Biochemist: The target is the Holliday junction branch migration complex subunit RuvA, from unclassified Rickettsiales: MIVKLNGSLDFINDDSIHIEVNGVVYRVFISTKDFKNLSKVGEAIEINIHEILREDARYLFGFLSLDEKLIFEDLIKVQGVGGKMALNIIGSLDVDEIVRTVRENNTINFTKISGIGNKVSQRLINELKDKIDKGLYNIQEDNLGSKSESSIYNDLSSCLVNLGYQLKICEEVSRRVLNQNKDIRLEESIPIALKIIKTYQTKV

The starting antibody Fv, numbered sequentially along each chain, is: VH: QVQLVQSGAEVKKPGASVKVSCKASGYTFTKYTIHWVRQAPGQGLEWMGEIKPENGKTNYNEKFKSRVTMTRDTSTSTVYMELSSLRSEDTAVYYCARQRRTGRLGLWGQGTTVTVSS VL: DIQMTQSPSSLSASVGDRVTITCRASQGVYNLLAWYQQKPGKAPKLLIYSAAFEATGVPSRFSGSGSGTDFTFTISSLQPEDIATYYCQQSFINPYTFGQGTKLEIK

Predicted structure:
Amino acid sequence: MIVKLNGSLDFINDDSIHIEVNGVVYRVFISTKDFKNLSKVGEAIEINIHEILREDARYLFGFLSLDEKLIFEDLIKVQGVGGKMALNIIGSLDVDEIVRTVRENNTINFTKISGIGNKVSQRLINELKDKIDKGLYNIQEDNLGSKSESSIYNDLSSCLVNLGYQLKICEEVSRRVLNQNKDIRLEESIPIALKIIKTYQTKV
Amino acid sequence: QVQLVQSGAEVKKPGASVKVSCKASGYTFTKYTIHWVRQAPGQGLEWMGEIKPENGKTNYNEKFKSRVTMTRDTSTSTVYMELSSLRSEDTAVYYCARQRRTGRLGLWGQGTTVTVSS
Amino acid sequence: DIQMTQSPSSLSASVGDRVTITCRASQGVYNLLAWYQQKPGKAPKLLIYSAAFEATGVPSRFSGSGSGTDFTFTISSLQPEDIATYYCQQSFINPYTFGQGTKLEIK
């Protein structure tokens, strides 16, 4: 099992690189955001590898950062998420944003990645949540001291339930309001949520 | 609070040098690349280069490579941009900005006005 | 260098209008494109990264789409506080070039 390559950068392609190691050239798939951090063609390169063996082919996925390899390995365990899809996720979102997307139950955020629909997005959130709660990733947050969207979501949902609406509807409305209003405080979100939730026919 | 605070305005003569500072606070300084972007009066944004505070490695726009030097001081959480051989067209506001891995510049300093006049 | 061409260079719209700004790269940049808002006398503010993802705290009326060479930035319902100049930037190849900007005004 190949876990690292230490060689020279031979060729750069659209979604992959070629790494020469003692006369053997390996094709390695990388995320698009790693291209700007590559050494020049002909220069030395060291890259972390996750190898996927299939009956028809061997695929090498490469990472300049060990943190990316770790989250990749968890992403590919999710049903419907293959190696190239996992690279697209890592290429679009930083690790802390993947973590935040999962913690905040932000299903829409993953669907912006090509090939990820609502079902795969929800599965990503559900299956990653436990590993993220165990604190297995290095995370650096941009805005210290701010409440997370998940905290506001829970508070808004509780406010709507306390007003007598059904839990499932409260959760749907809260998610909709927070997805549509990213920089909103709790007290600003309640009037908006009440306008939306009144369009639902519910038994109390 | 997470912020970048830049040094004050400068007035320089052609041929002089200017060194602008950018002090980071509220986050782990060595984890993120710092970019420098300038904006001449009435003009758009122009990327000048970047520095990785962890090791001091720089990546310059070729336009400025012969005149720009970016450095950092990890003990004060500060990056510096020095531009030499100043010309009147170097009159601009100079911004520092912090990059995330996705190439986005989410945190900006307030800007430093540099005026180059005879 | 990758040239980033924004269209239009300026526009005027009414509150509540849908506003669309395009950005074209001279070569493919994948989804390594960001959109910034700049108000007079202020530093730029990141709105959209990786072509389509809203930065933290950005109102949901702002959206982005596209990949490769053609990118679109949309304000679904223009608000008075959206008066600004908007810039795209590619982050694929040094120099990480900005578009020339689009000045947005309210009628």

Structural biologist: Structures and binding changes alike come from a model's predictions, not from measurements.

Biochemist: I'm worried the light-chain edit L:p.Tyr30His might wreck binding. Should I be?

Structural biologist: No, it's predicted to enhance it. This CDR-L1 residue still rests on target Thr32 but loses its hydrogen bond to the Asp14 backbone. The benefit may lie elsewhere: heavy-chain H:Thr102 and H:Arg104 gain bonds to target Asp94, and L:Tyr96 meets Lys36. This mutant becomes the working design.

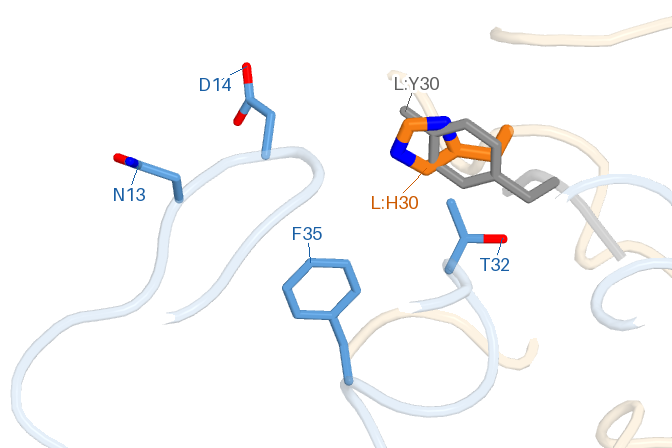
L:p.Tyr30His near Asp14 and Thr32, with the old side chain gray, the new one orange and target residues blue. Throughout, dashed lines are the polar contacts of just the one model drawn; the text goes by what most predictions agree on, which may be fewer bonds.

Biochemist: So unprefixed residues are the target's. Does H:p.Tyr27Lys/H:p.Arg100Ser weaken the interaction?

Structural biologist: No, the modelled interaction is essentially unaffected. In CDR-H3, serine trades arginine's salt bridges to Asp94, Asp96 and Asp142 for a hydrogen bond to Asp94. The new lysine only grazes Asp142, and the pose shifts. The contacts don't explain why the loss costs so little. Neither edit is kept.

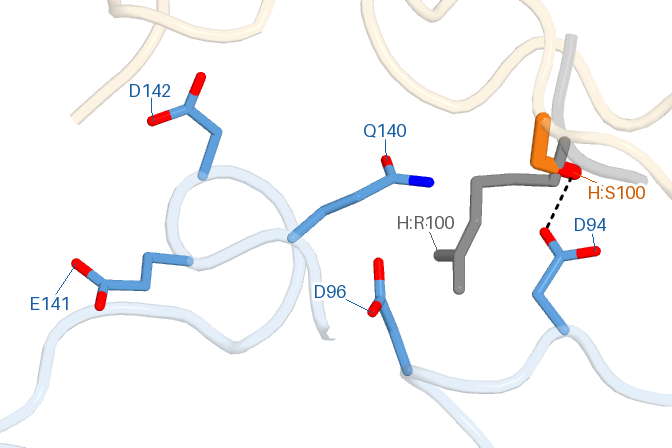
H:p.Arg100Ser near Asp94, Asp96 and Asp142.

Biochemist: What's the verdict on H:p.Tyr27Glu/L:p.Phe53Arg?

Structural biologist: Unfavourable, with far weaker predicted binding and no reliable pose. H:Tyr27 has no steady contact, whereas L:Phe53 in CDR-L2 nestles against Ser92, Leu93, Asn109, Lys112 and Ile113. A positive charge may suit that partly greasy, lysine-flanked patch poorly, though either edit could be responsible.

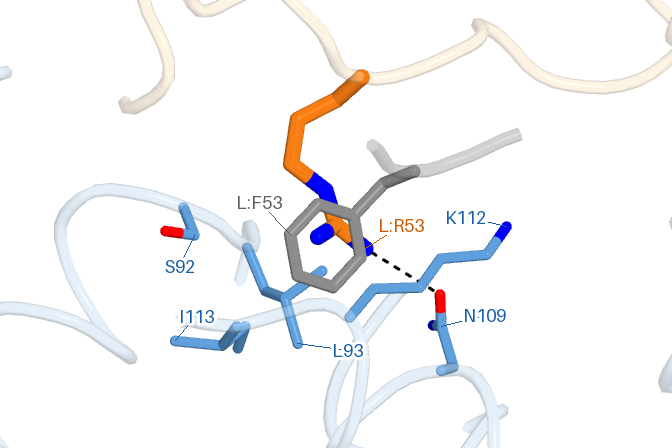
L:p.Phe53Arg near Leu93, Lys112 and Ile113.

Biochemist: True or false: compared with the working design, L:p.Tyr49Glu changes binding very little.

Structural biologist: False; predicted binding deteriorates sharply, and the model can't place the antibody confidently. This framework tyrosine lies against Leu93 and hydrogen-bonds to Glu97. Glutamate would remove the ring and probably repel Glu97.

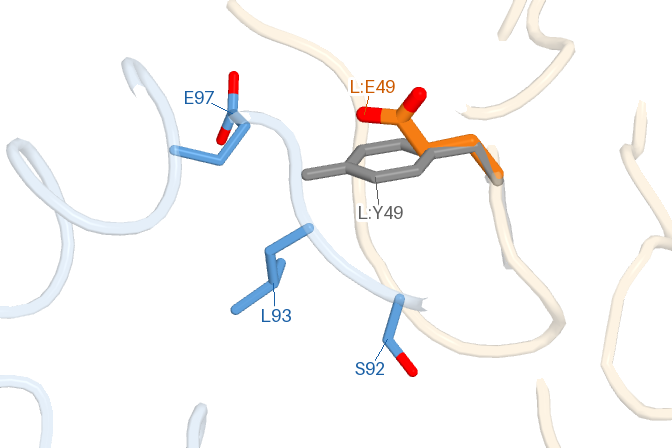
L:p.Tyr49Glu, laid onto the earlier design's pose, near Leu93 and Glu97.

Biochemist: How would you categorise H:p.Gly26Glu/L:p.Ser50Phe: affinity-enhancing, reducing or neutral?

Structural biologist: Strongly affinity-reducing in the prediction, with no dependable pose. H:Gly26 makes no lasting contact, but L:Ser50 sits against Ser92 and hydrogen-bonds to its backbone. Phenylalanine can't make that bond and may be too bulky, though its effect isn't isolated.

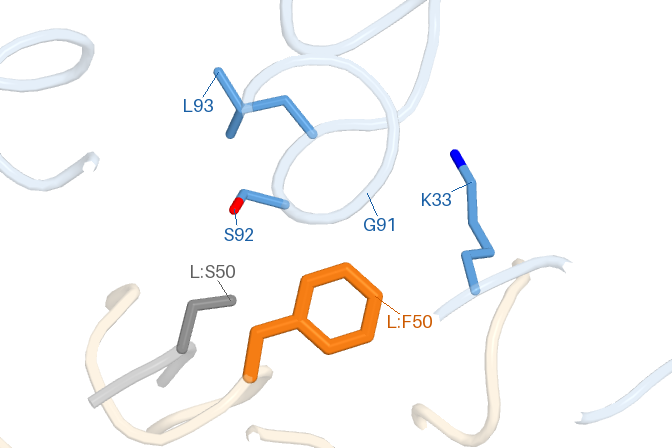
L:p.Ser50Phe near Gly91, Ser92 and Leu93.

Biochemist: Should I worry that H:p.Gly103Asn/L:p.Tyr49His might wreck binding?

Structural biologist: No, the model expects better binding. Histidine gives up the Leu93 packing but keeps a hydrogen bond to Glu97, which fits a preference for a donor over an acid here. H:Asn103 loses glycine's faint contact with Lys36, while H:Glu50 gains a salt bridge to that lysine and H:Tyr32 meets Glu141. The credit can't be divided, and both edits join the working design.

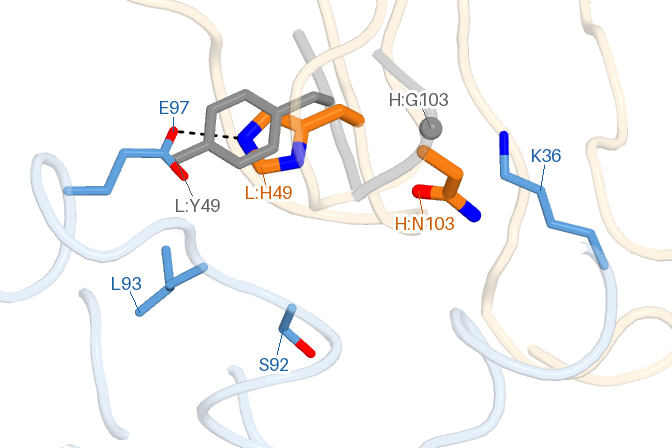
H:p.Gly103Asn/L:p.Tyr49His near Lys36, Leu93 and Glu97.

Biochemist: Does H:p.Thr28Pro/L:p.Ser50Asp weaken the interaction?

Structural biologist: Yes, it's predicted to. Threonine only skims Glu141, and proline settles against Asp142. Aspartate, however, loses serine's hydrogen bond to the Ser92 backbone. The bond from L:Asn31 to Ser92 goes too, as do the newly gained H:Glu50 and H:Tyr32 contacts. A looser hold on Ser92 is one plausible cause.

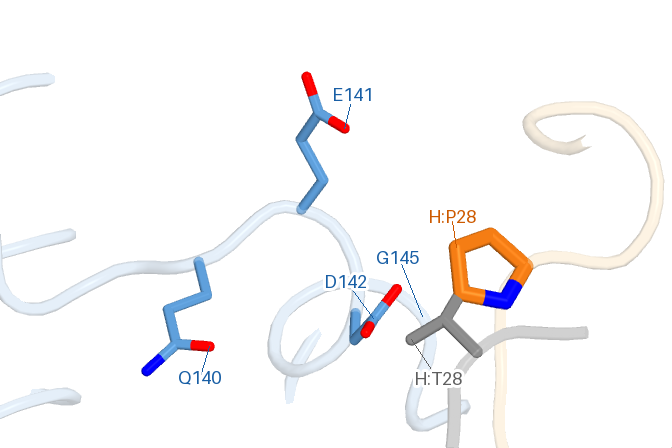
H:p.Thr28Pro near Glu141 and Asp142.

Biochemist: And the verdict on L:p.Phe53Leu?

Structural biologist: Very unfavourable: predicted binding falls steeply and no convincing pose emerges. Leucine is hydrophobic too, so the patch around Leu93 and Ile113 seems to need more than greasiness, perhaps the broad, flat face of a ring.

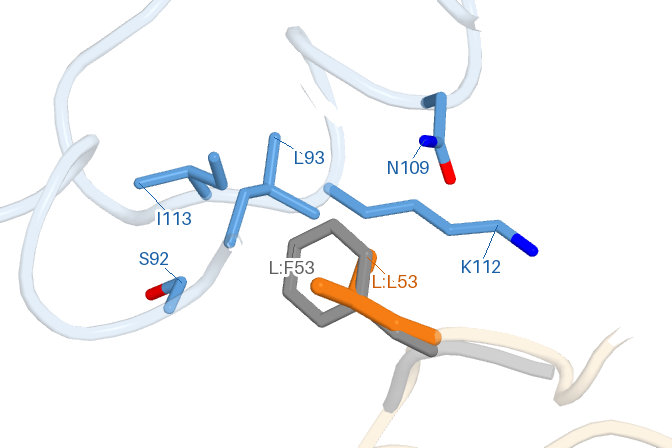
L:p.Phe53Leu near Leu93, Asn109 and Ile113.

Biochemist: True or false: H:p.His35Leu/L:p.Glu54Asp makes little difference to binding.

Structural biologist: False; predicted binding improves. Leucine drops histidine's marginal contact with Lys36, and the shorter aspartate loses the salt bridge to Lys112. The pose shifts: H:Tyr32 moves from Glu141 to Gln140, and H:Arg100 releases Asp94 while gaining bonds to Asp142 and the Gln140 backbone. That repositioning may explain the gain. Both edits are carried forward.

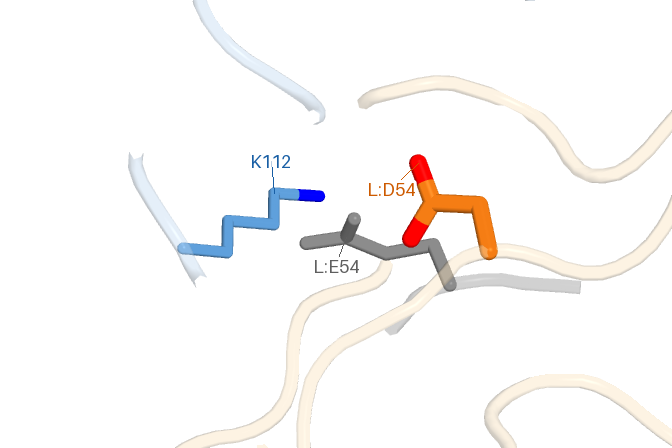
L:p.Glu54Asp near Lys112.

Biochemist: Is H:p.Arg101Asn/L:p.Phe53Tyr affinity-enhancing, reducing or neutral?

Structural biologist: Reducing, by a large predicted margin. H:Arg101 forms salt bridges with Asp34 and Glu68, despite sitting near the like-charged Lys33, and its backbone bonds to Asp94. Asparagine merely leans on Lys33. Tyrosine's hydroxyl reaches the Asn109 backbone, but the Ile113 contact disappears. Either change could be costly.

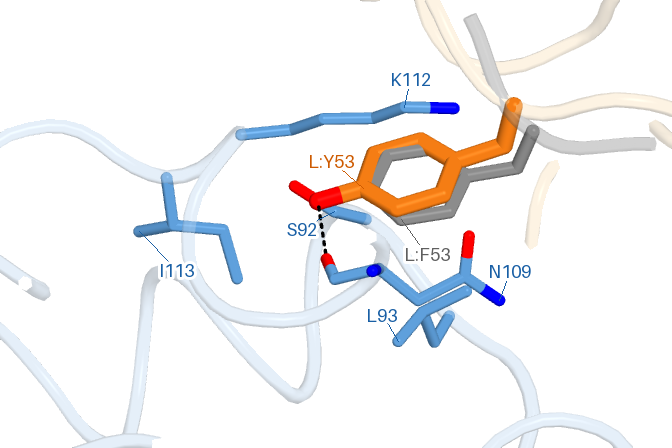
L:p.Phe53Tyr near Asn109 and Ile113.

Biochemist: I'm uneasy about H:p.Thr102Asn/L:p.Leu32Phe. Could it wreck binding?

Structural biologist: Yes, binding is predicted to worsen greatly. Threonine fits against Ser92, Leu93 and Asp94, hydrogen-bonding to Asp94 through both backbone and side chain. Asparagine loses those bonds and bonds to the Ser92 backbone instead. Phenylalanine extends leucine's Lys33 contact to Thr32 and Lys36, but the pose moves, and H:Glu50 and H:Lys52 let go of Lys36 and Asn37. Either larger side chain might disturb the fit.

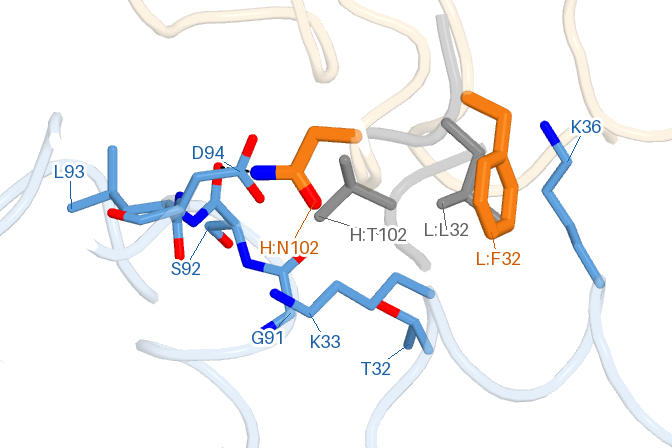
H:p.Thr102Asn/L:p.Leu32Phe near Lys33, Lys36, Ser92 and Asp94.

Biochemist: Does H:p.Gly26Phe/H:p.Arg101Asn weaken the interaction?

Structural biologist: No, it's about the same in the model, and isn't adopted. Phenylalanine just brushes Lys147. Asparagine loses the Asp34 and Glu68 salt bridges but this time keeps the backbone bond to Asp94. That casts suspicion on L:p.Phe53Tyr in the earlier pairing, although neither edit appears alone.

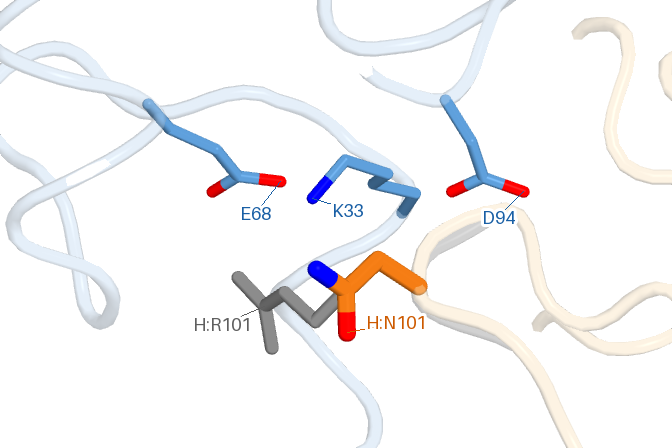
H:p.Arg101Asn near Lys33, Glu68 and Asp94, with the old binder laid onto the new pose.

Biochemist: What's the verdict on L:p.Ala52Leu?

Structural biologist: Neutral. Predicted binding is unchanged, so alanine stays. Both residues touch Lys112 and hydrogen-bond to it through their own backbone, which probably makes side-chain size less important. L:Phe92 picks up a contact with Phe35, to no evident benefit.

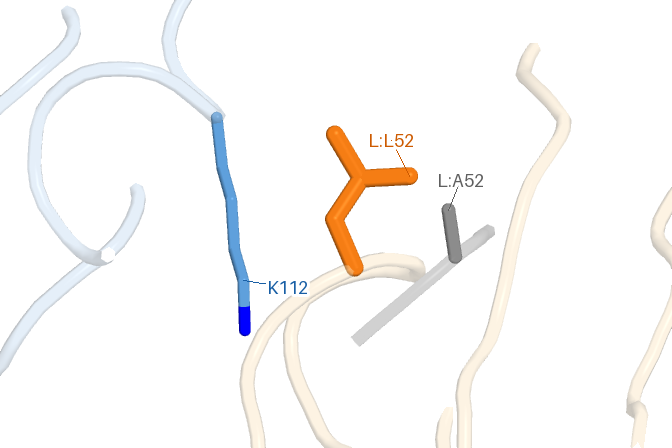
L:p.Ala52Leu near Lys112.

Biochemist: True or false: H:p.Thr102His/H:p.Gly106Tyr leaves binding much as it is.

Structural biologist: False; modelled binding deteriorates severely. Histidine abandons threonine's Ser92, Leu93 and Asp94 contacts for Lys33, while tyrosine swaps glycine's light touch on Asp142 for one on Glu97. The pose shifts, and H:Arg100 loses Gln140 and Asp142. Both H:Thr102 replacements lose the Asp94 hydrogen bonds, suggesting these matter, though each has a companion edit.

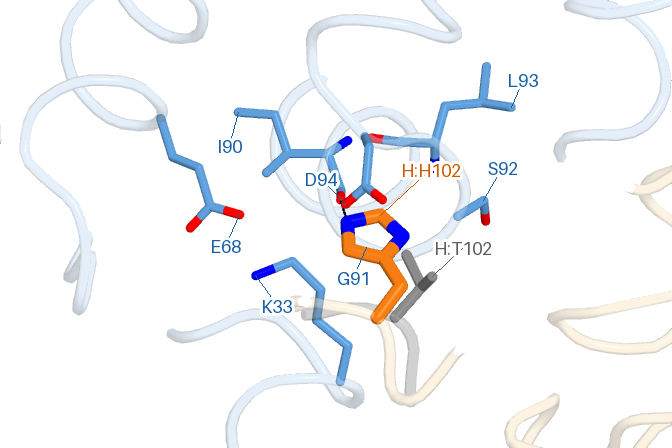
H:p.Thr102His near Lys33, Ser92, Leu93 and Asp94.

Biochemist: Which category fits H:p.Arg104His?

Structural biologist: Affinity-neutral, as predicted, and arginine stays. Its salt bridges to Asp94, Asp96, Glu97 and Asp142 give way to a hydrogen bond to Asp94. The pose adjusts, with H:Arg100 regaining Asp94 and H:Arg101 reaching the Ile90 backbone, so neighbouring arginines may compensate.

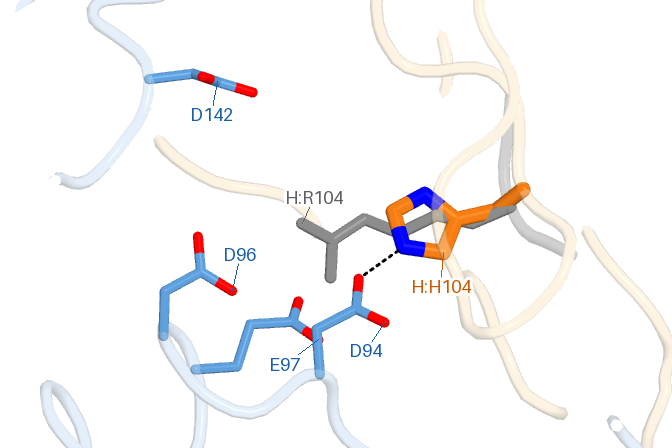
H:p.Arg104His near Asp94, Asp96, Glu97 and Asp142.

Biochemist: Should I be worried about L:p.Phe53His?

Structural biologist: Yes, binding is expected to worsen. Histidine keeps phenylalanine's neighbours and adds a hydrogen bond to Asn109, yet the pose shifts and the heavy chain loses contacts with Gln140 and Asp142. It suffers less than leucine, suggesting that a flat ring helps and a nonpolar one fits better.

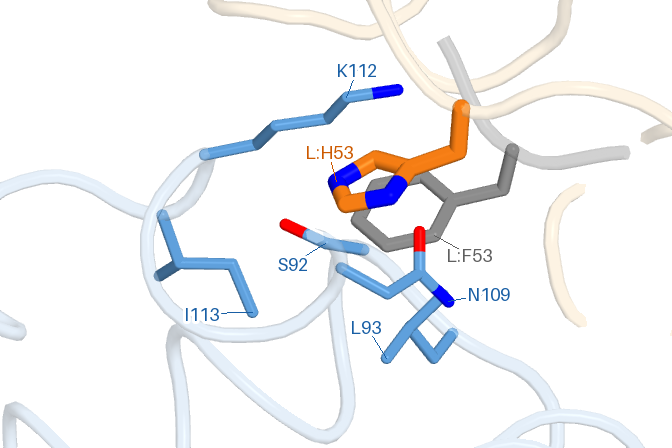
L:p.Phe53His near Leu93, Asn109 and Ile113.

Biochemist: Does H:p.Tyr32Ser weaken the interaction?

Structural biologist: Yes, the predicted interaction weakens. In CDR-H1, serine replaces the ring's packing against Gln140 with a hydrogen bond, and H:Arg100 loses its bond to the Gln140 backbone. The ring may hold that target loop in position.

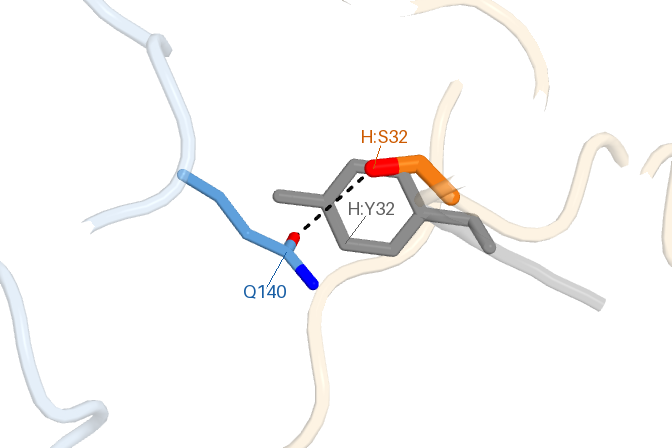
H:p.Tyr32Ser near Gln140.

Biochemist: Which design comes out best overall?

Structural biologist: The working design carrying H:p.His35Leu/H:p.Gly103Asn/L:p.Tyr30His/L:p.Tyr49His/L:p.Glu54Asp. It has a confidently modelled interface and is predicted to bind far better than the start.

Its sequence is: VH: QVQLVQSGAEVKKPGASVKVSCKASGYTFTKYTILWVRQAPGQGLEWMGEIKPENGKTNYNEKFKSRVTMTRDTSTSTVYMELSSLRSEDTAVYYCARQRRTNRLGLWGQGTTVTVSS VL: DIQMTQSPSSLSASVGDRVTITCRASQGVHNLLAWYQQKPGKAPKLLIHSAAFDATGVPSRFSGSGSGTDFTFTISSLQPEDIATYYCQQSFINPYTFGQGTKLEIK

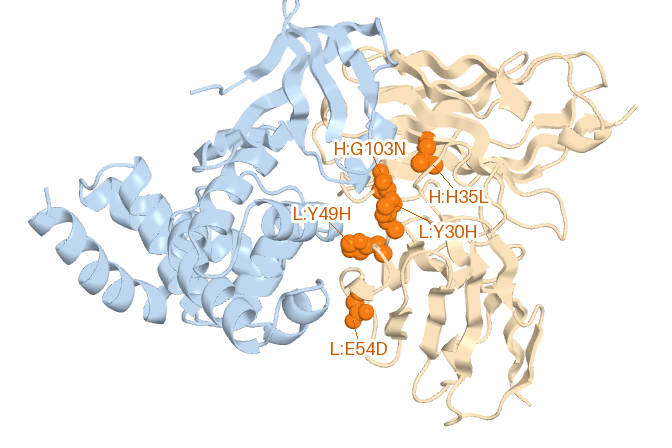
The whole final complex, with the target pale blue, the binder pale orange and side chains that differ from the start as orange spheres.

Biochemist: So what does this target want from a binder?

Structural biologist: The predictions favour a close fit around target Ser92, Leu93 and Asp94. The clearest preference is for L:Phe53, a nonpolar aromatic ring spanning Leu93 and Ile113. They also favour H:Tyr32 against Gln140 and a hydrogen-bond donor such as L:His49 facing Glu97. Small hydroxyl side chains at L:Ser50 and H:Thr102 appear to suit Ser92 and Asp94, though that evidence comes from paired edits.

The CDR-H3 arginines complement the acidic surface, but H:Arg100, H:Arg101 and H:Arg104 can each be replaced in at least one mutant at little predicted cost. Avoid an acid facing Glu97, replacing L:Phe53 or trimming H:Tyr32 to serine, and be wary of added bulk at L:Ser50 or H:Thr102. In these models, a new hydrogen bond doesn't reliably repay disturbed packing.